Editing a nanobody against a Neoehrlichia cytoskeletal protein

Our target was a polymer-forming cytoskeletal family protein from Neoehrlichia, possibly just one domain of it, with this sequence: MIDFIECEAFVTHHGNNAQDVQYHGNVNVDYNGTFNTNLQLSSEDMVGTHVHVDGVIHINDNTPYLKIHGDIETSQGISTGTGTFYHDIAGRIDDENNIVFQYDGSSEDIKFLFPQV

Our starting nanobody, numbered sequentially along its chain, was this: QVQLQESGGGLVQAGGSLRLSCKASGIPVILYIMTWYRQAPGKERELVALIQFLGITKTVDSVKGRFTISRDNVQNTVYLEMNNLKPEDTAVYYCNARRQRSTVQYWGQGTQVTVSS

Co-folded model of the target and the binder:
Amino acid sequence: MIDFIECEAFVTHHGNNAQDVQYHGNVNVDYNGTFNTNLQLSSEDMVGTHVHVDGVIHINDNTPYLKIHGDIETSQGISTGTGTFYHDIAGRIDDENNIVFQYDGSSEDIKFLFPQV
Amino acid sequence: QVQLQESGGGLVQAGGSLRLSCKASGIPVILYIMTWYRQAPGKERELVALIQFLGITKTVDSVKGRFTISRDNVQNTVYLEMNNLKPEDTAVYYCNARRQRSTVQYWGQGTQVTVSS
Repeated sequence: MIDFIECEAFVTHHGNNAQDVQYHGNVNVDYNGTFNTNLQLSSEDMVGTHVHVDGVIHINDNTPYLKIHGDIETSQGISTGTGTFYHDIAGRIDDENNIVFQYDGSSEDIKFLFPQV
Repeated sequence: QVQLQESGGGLVQAGGSLRLSCKASGIPVILYIMTWYRQAPGKERELVALIQFLGITKTVDSVKGRFTISRDNVQNTVYLEMNNLKPEDTAVYYCNARRQRSTVQYWGQGTQVTVSS
């Protein structure tokens, strides 16, 4: 069995008609720091899309970075063409020793949280 | 059975250096939050430094710039490099291991560090 570390991830798309759409899920990160998963719509009343996220967490000068590519896809894994992003997000270690990545942008917000408890 | 064995403590003059080692068996250190604590006589045990998943580190302000935590995943060993030692660094130093989202902790028996004037 390959061991992994879990994080909780949120992507909020700032989209059509000024309504935000949030996607959420758990992300398994291997010891190379890599991940590849789908985040599901947070609202159970919505169907038809997810956010596919892949990337890597790496360390530069003891600062963790999240290199993330994401795309809003149909349930069949086809890009919608309206929600592709790429970011390199600097993380921090909070007072509870969680590792937190936060990006607040005009097109999307991204949060990855590695809880310690 | 999990065991953590500290070594490398001793008596050193102020301004000197020591390297502590924590050799682990029964767990892979790469998947654990590995922490050095210290306890001086009559005081509460305090965190000194930790190394988390992917090698991200945290060091408390009182030893920042003087102490460095590191890890050797092949030897399954965690180190605390202590430089410019001061009498107030005198304590028993303990190695601790804990997984993400776990209340189970493993402790070594400690190694004495004594810094003379």

All the structures and effects you will meet here were predicted by computer, not measured, and real binding may differ.

We began by adding L54->H and R101->L to the binder, which was predicted to make binding much weaker. In CDR2, L54 had rested against the target's I57. In CDR3, R101 had formed a salt bridge with the target's E6, lain along its P115 and V117, and paired backbone to backbone with its Q116. The variant could not be placed reliably on the target. Either a polar ring at a greasy contact or the loss of a charge could have been responsible, and we kept the starting design.

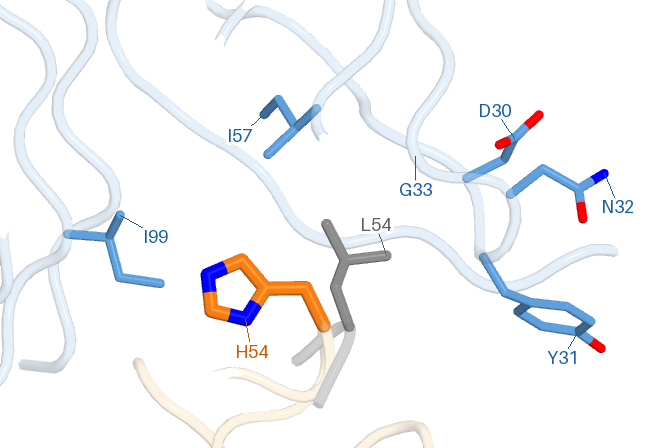
L54->H laid onto the earlier design's pose near the target's Y31, I57 and I99, with the old side chain gray, the new one orange and target residues blue. Each close-up shows one of several predicted models, with close polar atoms joined by dashes; the text counts only contacts that most of the models share.

With Q100->S in place, predicted binding fell. This CDR3 glutamine had touched the target's I5 and hydrogen bonded to the backbone of its E6 and P115. Serine is polar too, but probably too short to span those sites, although the variant's position was too uncertain to confirm that.

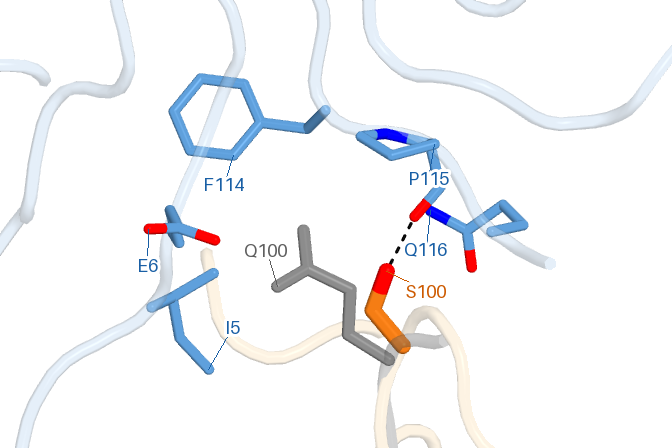
Q100->S beside the target's I5, E6 and P115.

The next variant carried L31->Q and R99->T, and its computed binding was diminished. The binder's L31, in CDR1, had leaned on the target's D3 and Y31, while its R99, in CDR3, had hydrogen bonded to the backbone of the target's F4. The edits gave up a nonpolar surface and a long hydrogen bond donor together, and no dependable complex emerged to tell their effects apart.

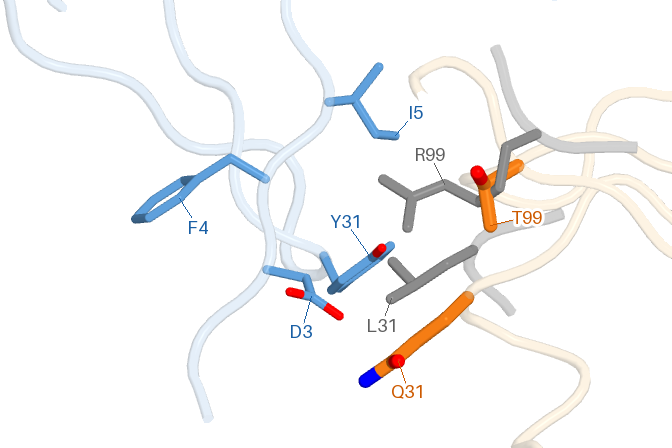
L31->Q and R99->T with the target's D3, F4, I5 and Y31.

Adding L31->F and I33->D was expected to make binding weaker. A rigid ring replaced the leucine beside the target's D3 and Y31, and a negative charge replaced the CDR1 isoleucine that had touched the target's Q116. An acid may be unwelcome on so acidic a target, but the binding mode was unresolved and neither edit could be singled out.

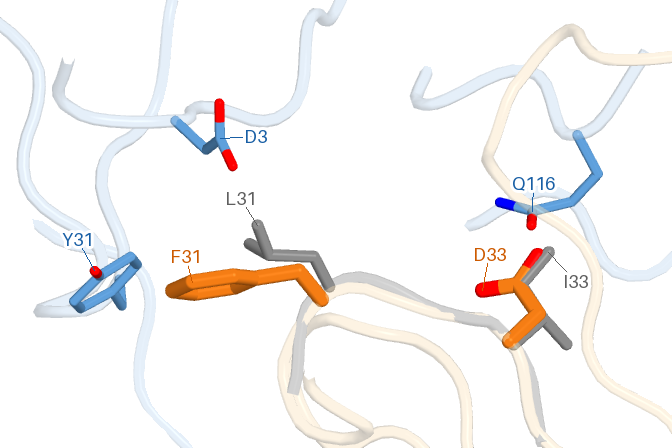
L31->F and I33->D laid onto the earlier pose near the target's D3, Y31 and Q116.

With R99->L and R101->G in place, modelled binding fell sharply. Neither new residue has a side chain that could hydrogen bond to the target's F4 backbone or pair with its E6. Glycine may also have loosened CDR3 where it met the target's Q116. The prediction settled on no clear arrangement.

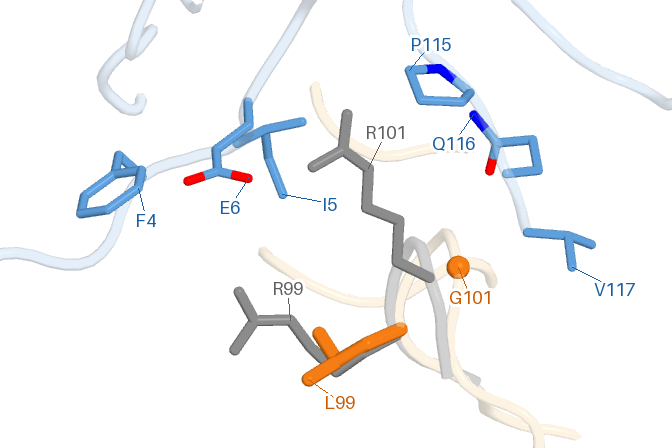
R99->L and R101->G laid onto the earlier pose near the target's F4, E6, P115 and Q116.

For the variant with L31->I and R101->Y, predicted binding was diminished. Isoleucine kept the greasy character next to the target's Y31 but moved the branch closer to the backbone. Tyrosine could in principle cover the target's P115, yet it has no charge to offer E6. The new contacts could not be established.

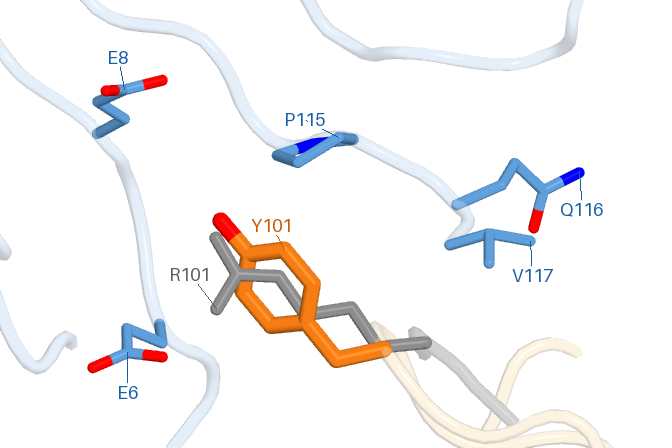
R101->Y beside the target's E6, E8, P115 and V117.

Adding L31->R and T57->S was predicted to make binding much weaker. You might have expected arginine to suit the target's nearby D3, but no trustworthy structure showed such a pairing. In CDR2, T57 had hydrogen bonded to the target's N62 through both backbone and side chain. Serine retains the groups needed for that, so those bonds alone did not explain the result.

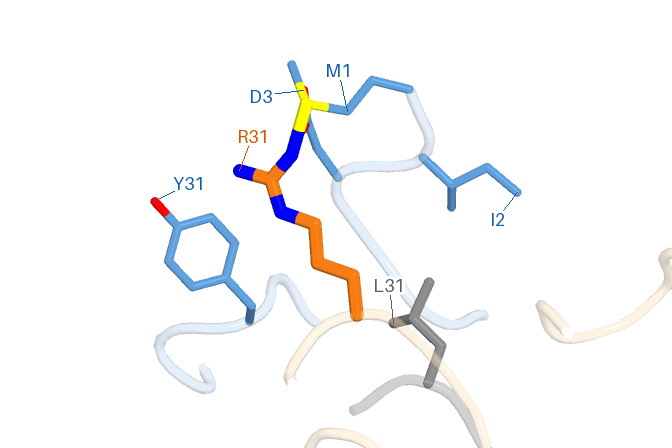
L31->R beside the target's M1, I2, D3 and Y31.

With L54->T alone in place, computed binding fell steeply, and the nanobody had no well-defined seat on the target. This time a single edit was responsible. Threonine is shorter and more polar than leucine, which suggested that the target's I57 needed a nonpolar partner with leucine's reach and shape.

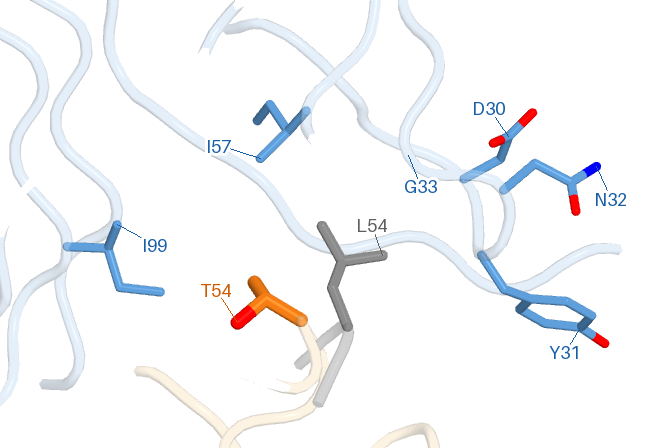
L54->T laid onto the earlier pose near the target's Y31, I57 and I99.

In the Q52->K variant, expected binding was greatly diminished. This CDR2 glutamine had hydrogen bonded to the backbone of the target's N97 and sat against its I99. Lysine's placement was unclear, but a longer, charged side chain may have fitted poorly where a neutral amide had served both a polar and a greasy neighbour.

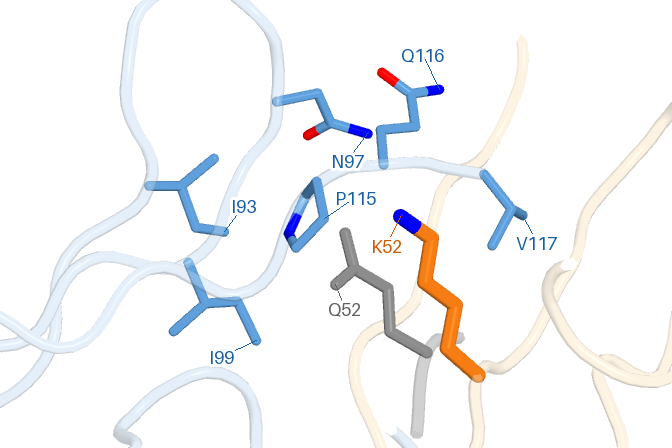
Q52->K among the target's I93, N97, I99 and Q116.

Adding R99->W was predicted to make binding weaker, and the complex became uncertain. Tryptophan can donate a hydrogen bond, but from a bulky, rigid ring. Arginine's flexible reach probably served the target's F4 backbone better, which also fitted the earlier variants with threonine and leucine here.

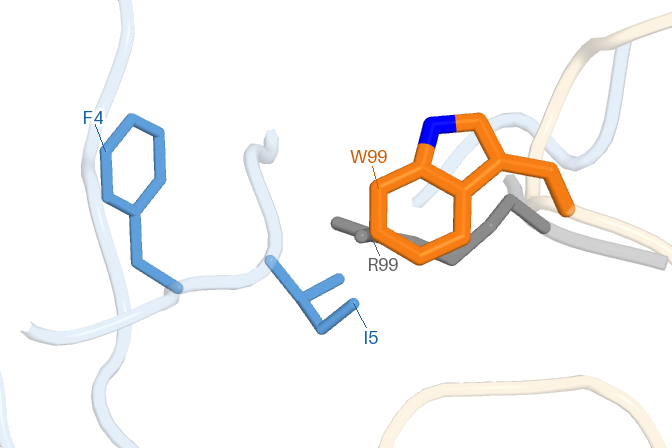
R99->W laid onto the earlier pose near the target's F4 and I5.

With L54->W and Q100->I in place, modelled binding dropped a long way. Tryptophan may have crowded the space by the target's I57, while isoleucine could not reproduce glutamine's hydrogen bonds to the backbone of the target's E6 and P115. Without a reliable structure, both remained possibilities. The starting sequence was still the best design so far.

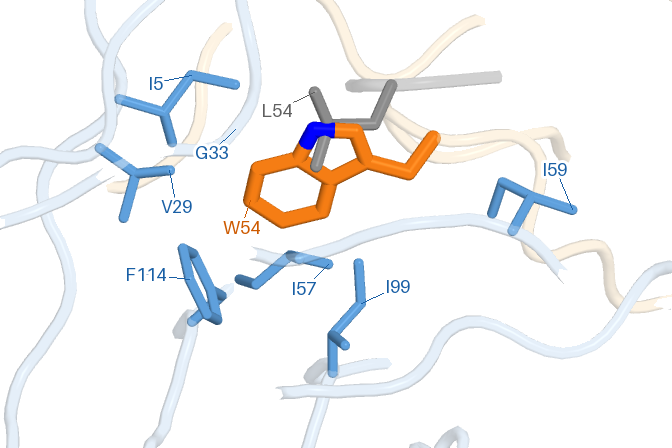
L54->W among the target's I5, V29, I57, I59 and F114.

In the F53->I variant, predicted binding was enhanced. The CDR2 phenylalanine had contacted the target's I5, V29 and Y31. Isoleucine kept I5, let go of the other two and reached the target's F114. Next door, the binder's L54 gained contacts with that same I5 and F114. The smaller side chain seemed to let the loop nestle more closely into this hydrophobic patch. We carried the edit forward, and this became the best design so far.

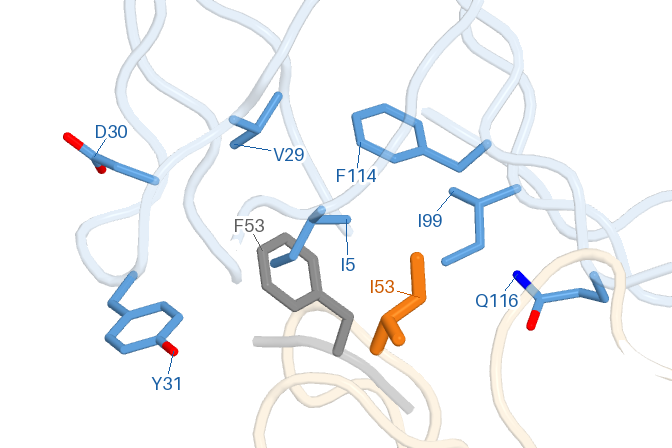
F53->I with the target's I5, V29, Y31 and F114.

Adding L31->T and L54->S to that design was expected to make binding much weaker. By now the binder's L31 touched the target's D3, F4 and Y31, and its L54 lay among the target's I5, I57, I99 and F114. Small hydroxyl side chains would probably leave these surfaces poorly covered, though the prediction could not locate them with confidence.

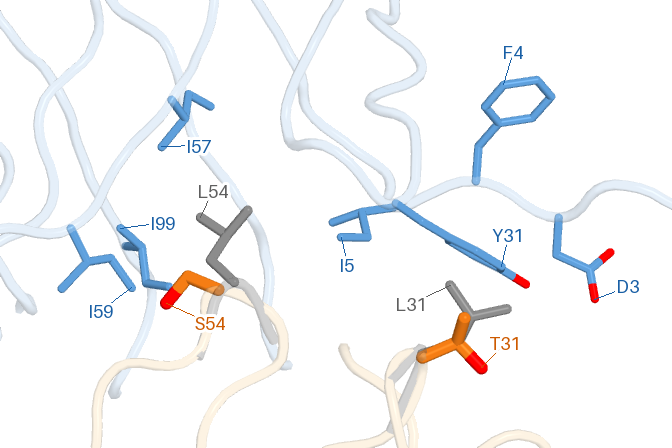
L31->T and L54->S laid onto the earlier pose near the target's F4, I5, Y31, I57 and I99.

With R101->I in place, computed binding fell sharply and no firm binding mode remained. In the best design so far, the arginine paired with both E6 and E8 of the target and lay along its P115 and V117. Isoleucine offered nonpolar surface without the charge or the length. Those were the likely missing ingredients, consistent with the leucine, glycine and tyrosine variants.

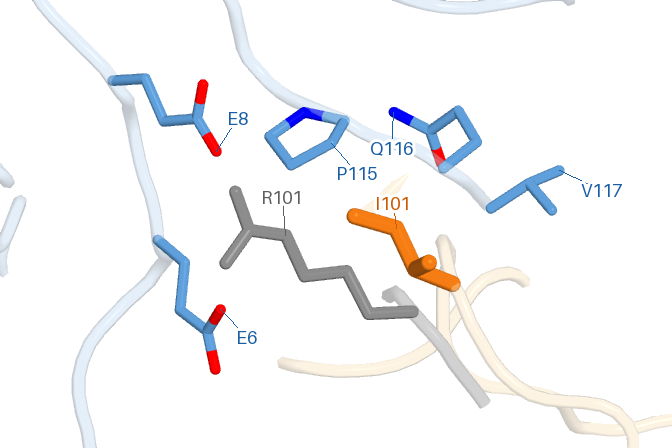
R101->I laid onto the earlier pose near the target's E6, E8, P115 and V117.

For the variant with I30->W and I33->N, both in CDR1, predicted binding was greatly enhanced. The binder's I30 had touched only the target's Y31, whereas tryptophan spread across its D3, I5, D30 and Y31. The binder's N33 gave up the contact with the target's Q116 and found no lasting replacement. Elsewhere, the framework residue N73 came against the target's Y31, while the binder's L31 lost that tyrosine and its L54 lost the target's I5. The broad ring was a plausible source of the gain, but the edits arrived together and we could not divide the credit. Both were carried into the new best design so far.

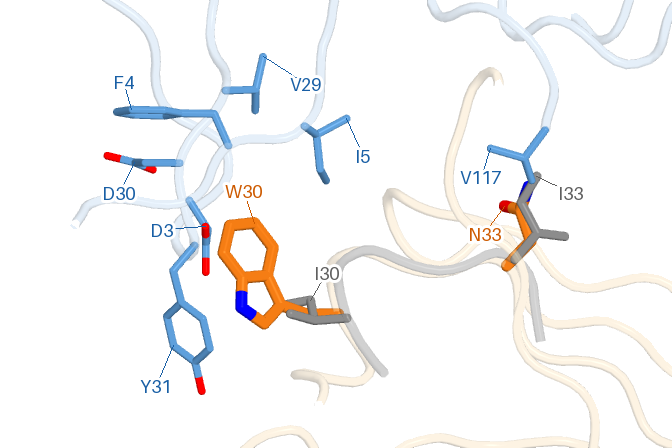
I30->W and I33->N with the target's D3, I5, D30 and Y31.

Adding L31->W to this design was predicted to make binding much weaker. The leucine now rested on the target's D3, F4 and I5, and tryptophan yielded no convincing fit in its place. Since variants with smaller, polar or differently branched residues here had also lost ground, albeit alongside other edits, leucine's particular shape may have mattered.

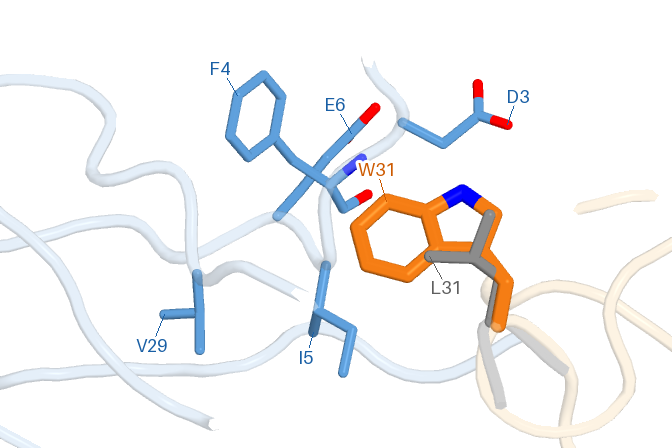
L31->W laid onto the earlier pose near the target's D3, F4 and I5.

With N33->T and L54->Y in place, expected binding fell steeply and the docking was uncertain. The binder's N33 had no stable target contact to lose, though it might have shaped its loop. Its L54 had sat among the target's I57, I99 and F114, where a long ring with a hydroxyl could be awkward. That reading matched the other variants at binder position 54, but this pair did not isolate it.

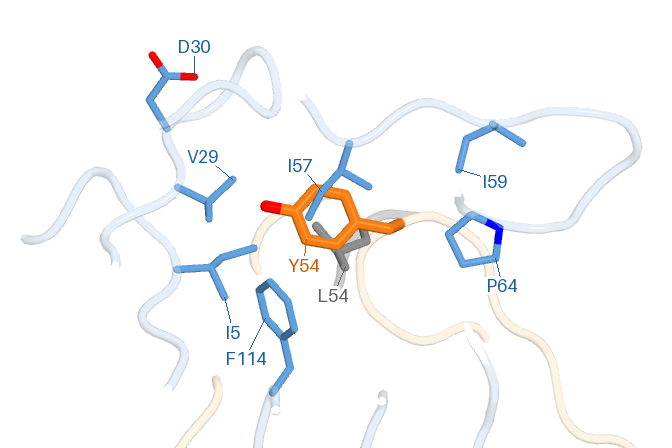
L54->Y among the target's I5, I57, I59 and F114.

In the I53->F variant, which restored the original residue, modelled binding was greatly diminished. Isoleucine had fitted against the target's I5 and F114, while phenylalanine left the complex poorly defined. The ring had been accommodated in the starting design, so perhaps there was less room once the binder's W30 also occupied the target's I5.

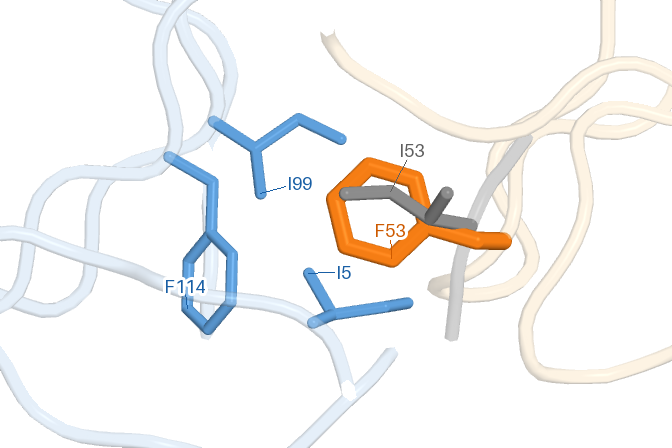
I53->F with the target's I5, I99 and F114.

Adding W30->K was predicted to make binding much weaker. Lysine still touched the target's Y31 and hydrogen bonded to its backbone, but tryptophan's contacts with D3, I5 and D30 disappeared, and no salt bridge formed with either aspartate. The binder's L31 regained the target's Y31, while its N73 lost that residue and its I53 lost the target's F114. Broad coverage apparently mattered more here than a positive charge, so we kept tryptophan.

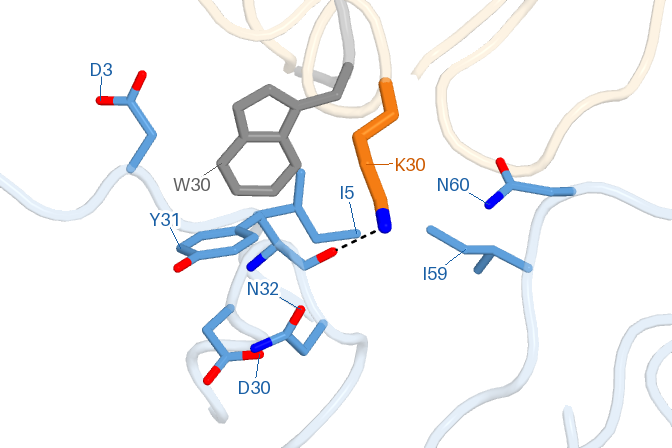
W30->K beside the target's D3, I5, D30 and Y31.

The best design overall therefore carried I30->W, I33->N and F53->I. It was predicted to bind far better than the start, with a confidently modelled interface, and this was its sequence: QVQLQESGGGLVQAGGSLRLSCKASGIPVWLYNMTWYRQAPGKERELVALIQILGITKTVDSVKGRFTISRDNVQNTVYLEMNNLKPEDTAVYYCNARRQRSTVQYWGQGTQVTVSS

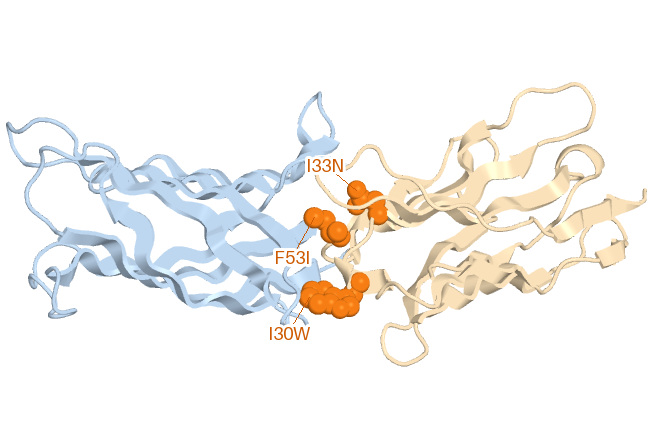
The whole final complex, with the target pale blue, the binder pale orange and the side chains that differ from the start as orange spheres.

So what did this target want from a binder? The predictions favored well-fitted aliphatic side chains on its hydrophobic strands: binder I53 against the target's I5 and F114, and binder L54 against its I57, I99 and F114. The binder's I56, never edited, extended that surface to the target's P64 and I93. In CDR1 they favored a broad aromatic ring at position 30, covering the target's D3, I5, D30 and Y31, with leucine beside it at 31. Asparagine at binder position 33 came along with the tryptophan, and its own value remained unknown.

Around that core, the predictions favored polar side chains able to reach the target's backbone: binder Q52 to N97, R99 to F4, and Q100 to E6 and P115. They also favored arginine at binder position 101, facing the target's E6 and E8 and pairing with E8 in the final model. The binder's T57 held the target's N62, though it was never tested alone.

What they argued against was adding rings at binder positions 31, 53 or 54, swapping either leucine for something small and polar, shortening Q100, or removing the CDR3 arginines. And although the target is acidic, lysine at binder position 30 or 52 was predicted to cost a great deal, so positive charge was no substitute for fit.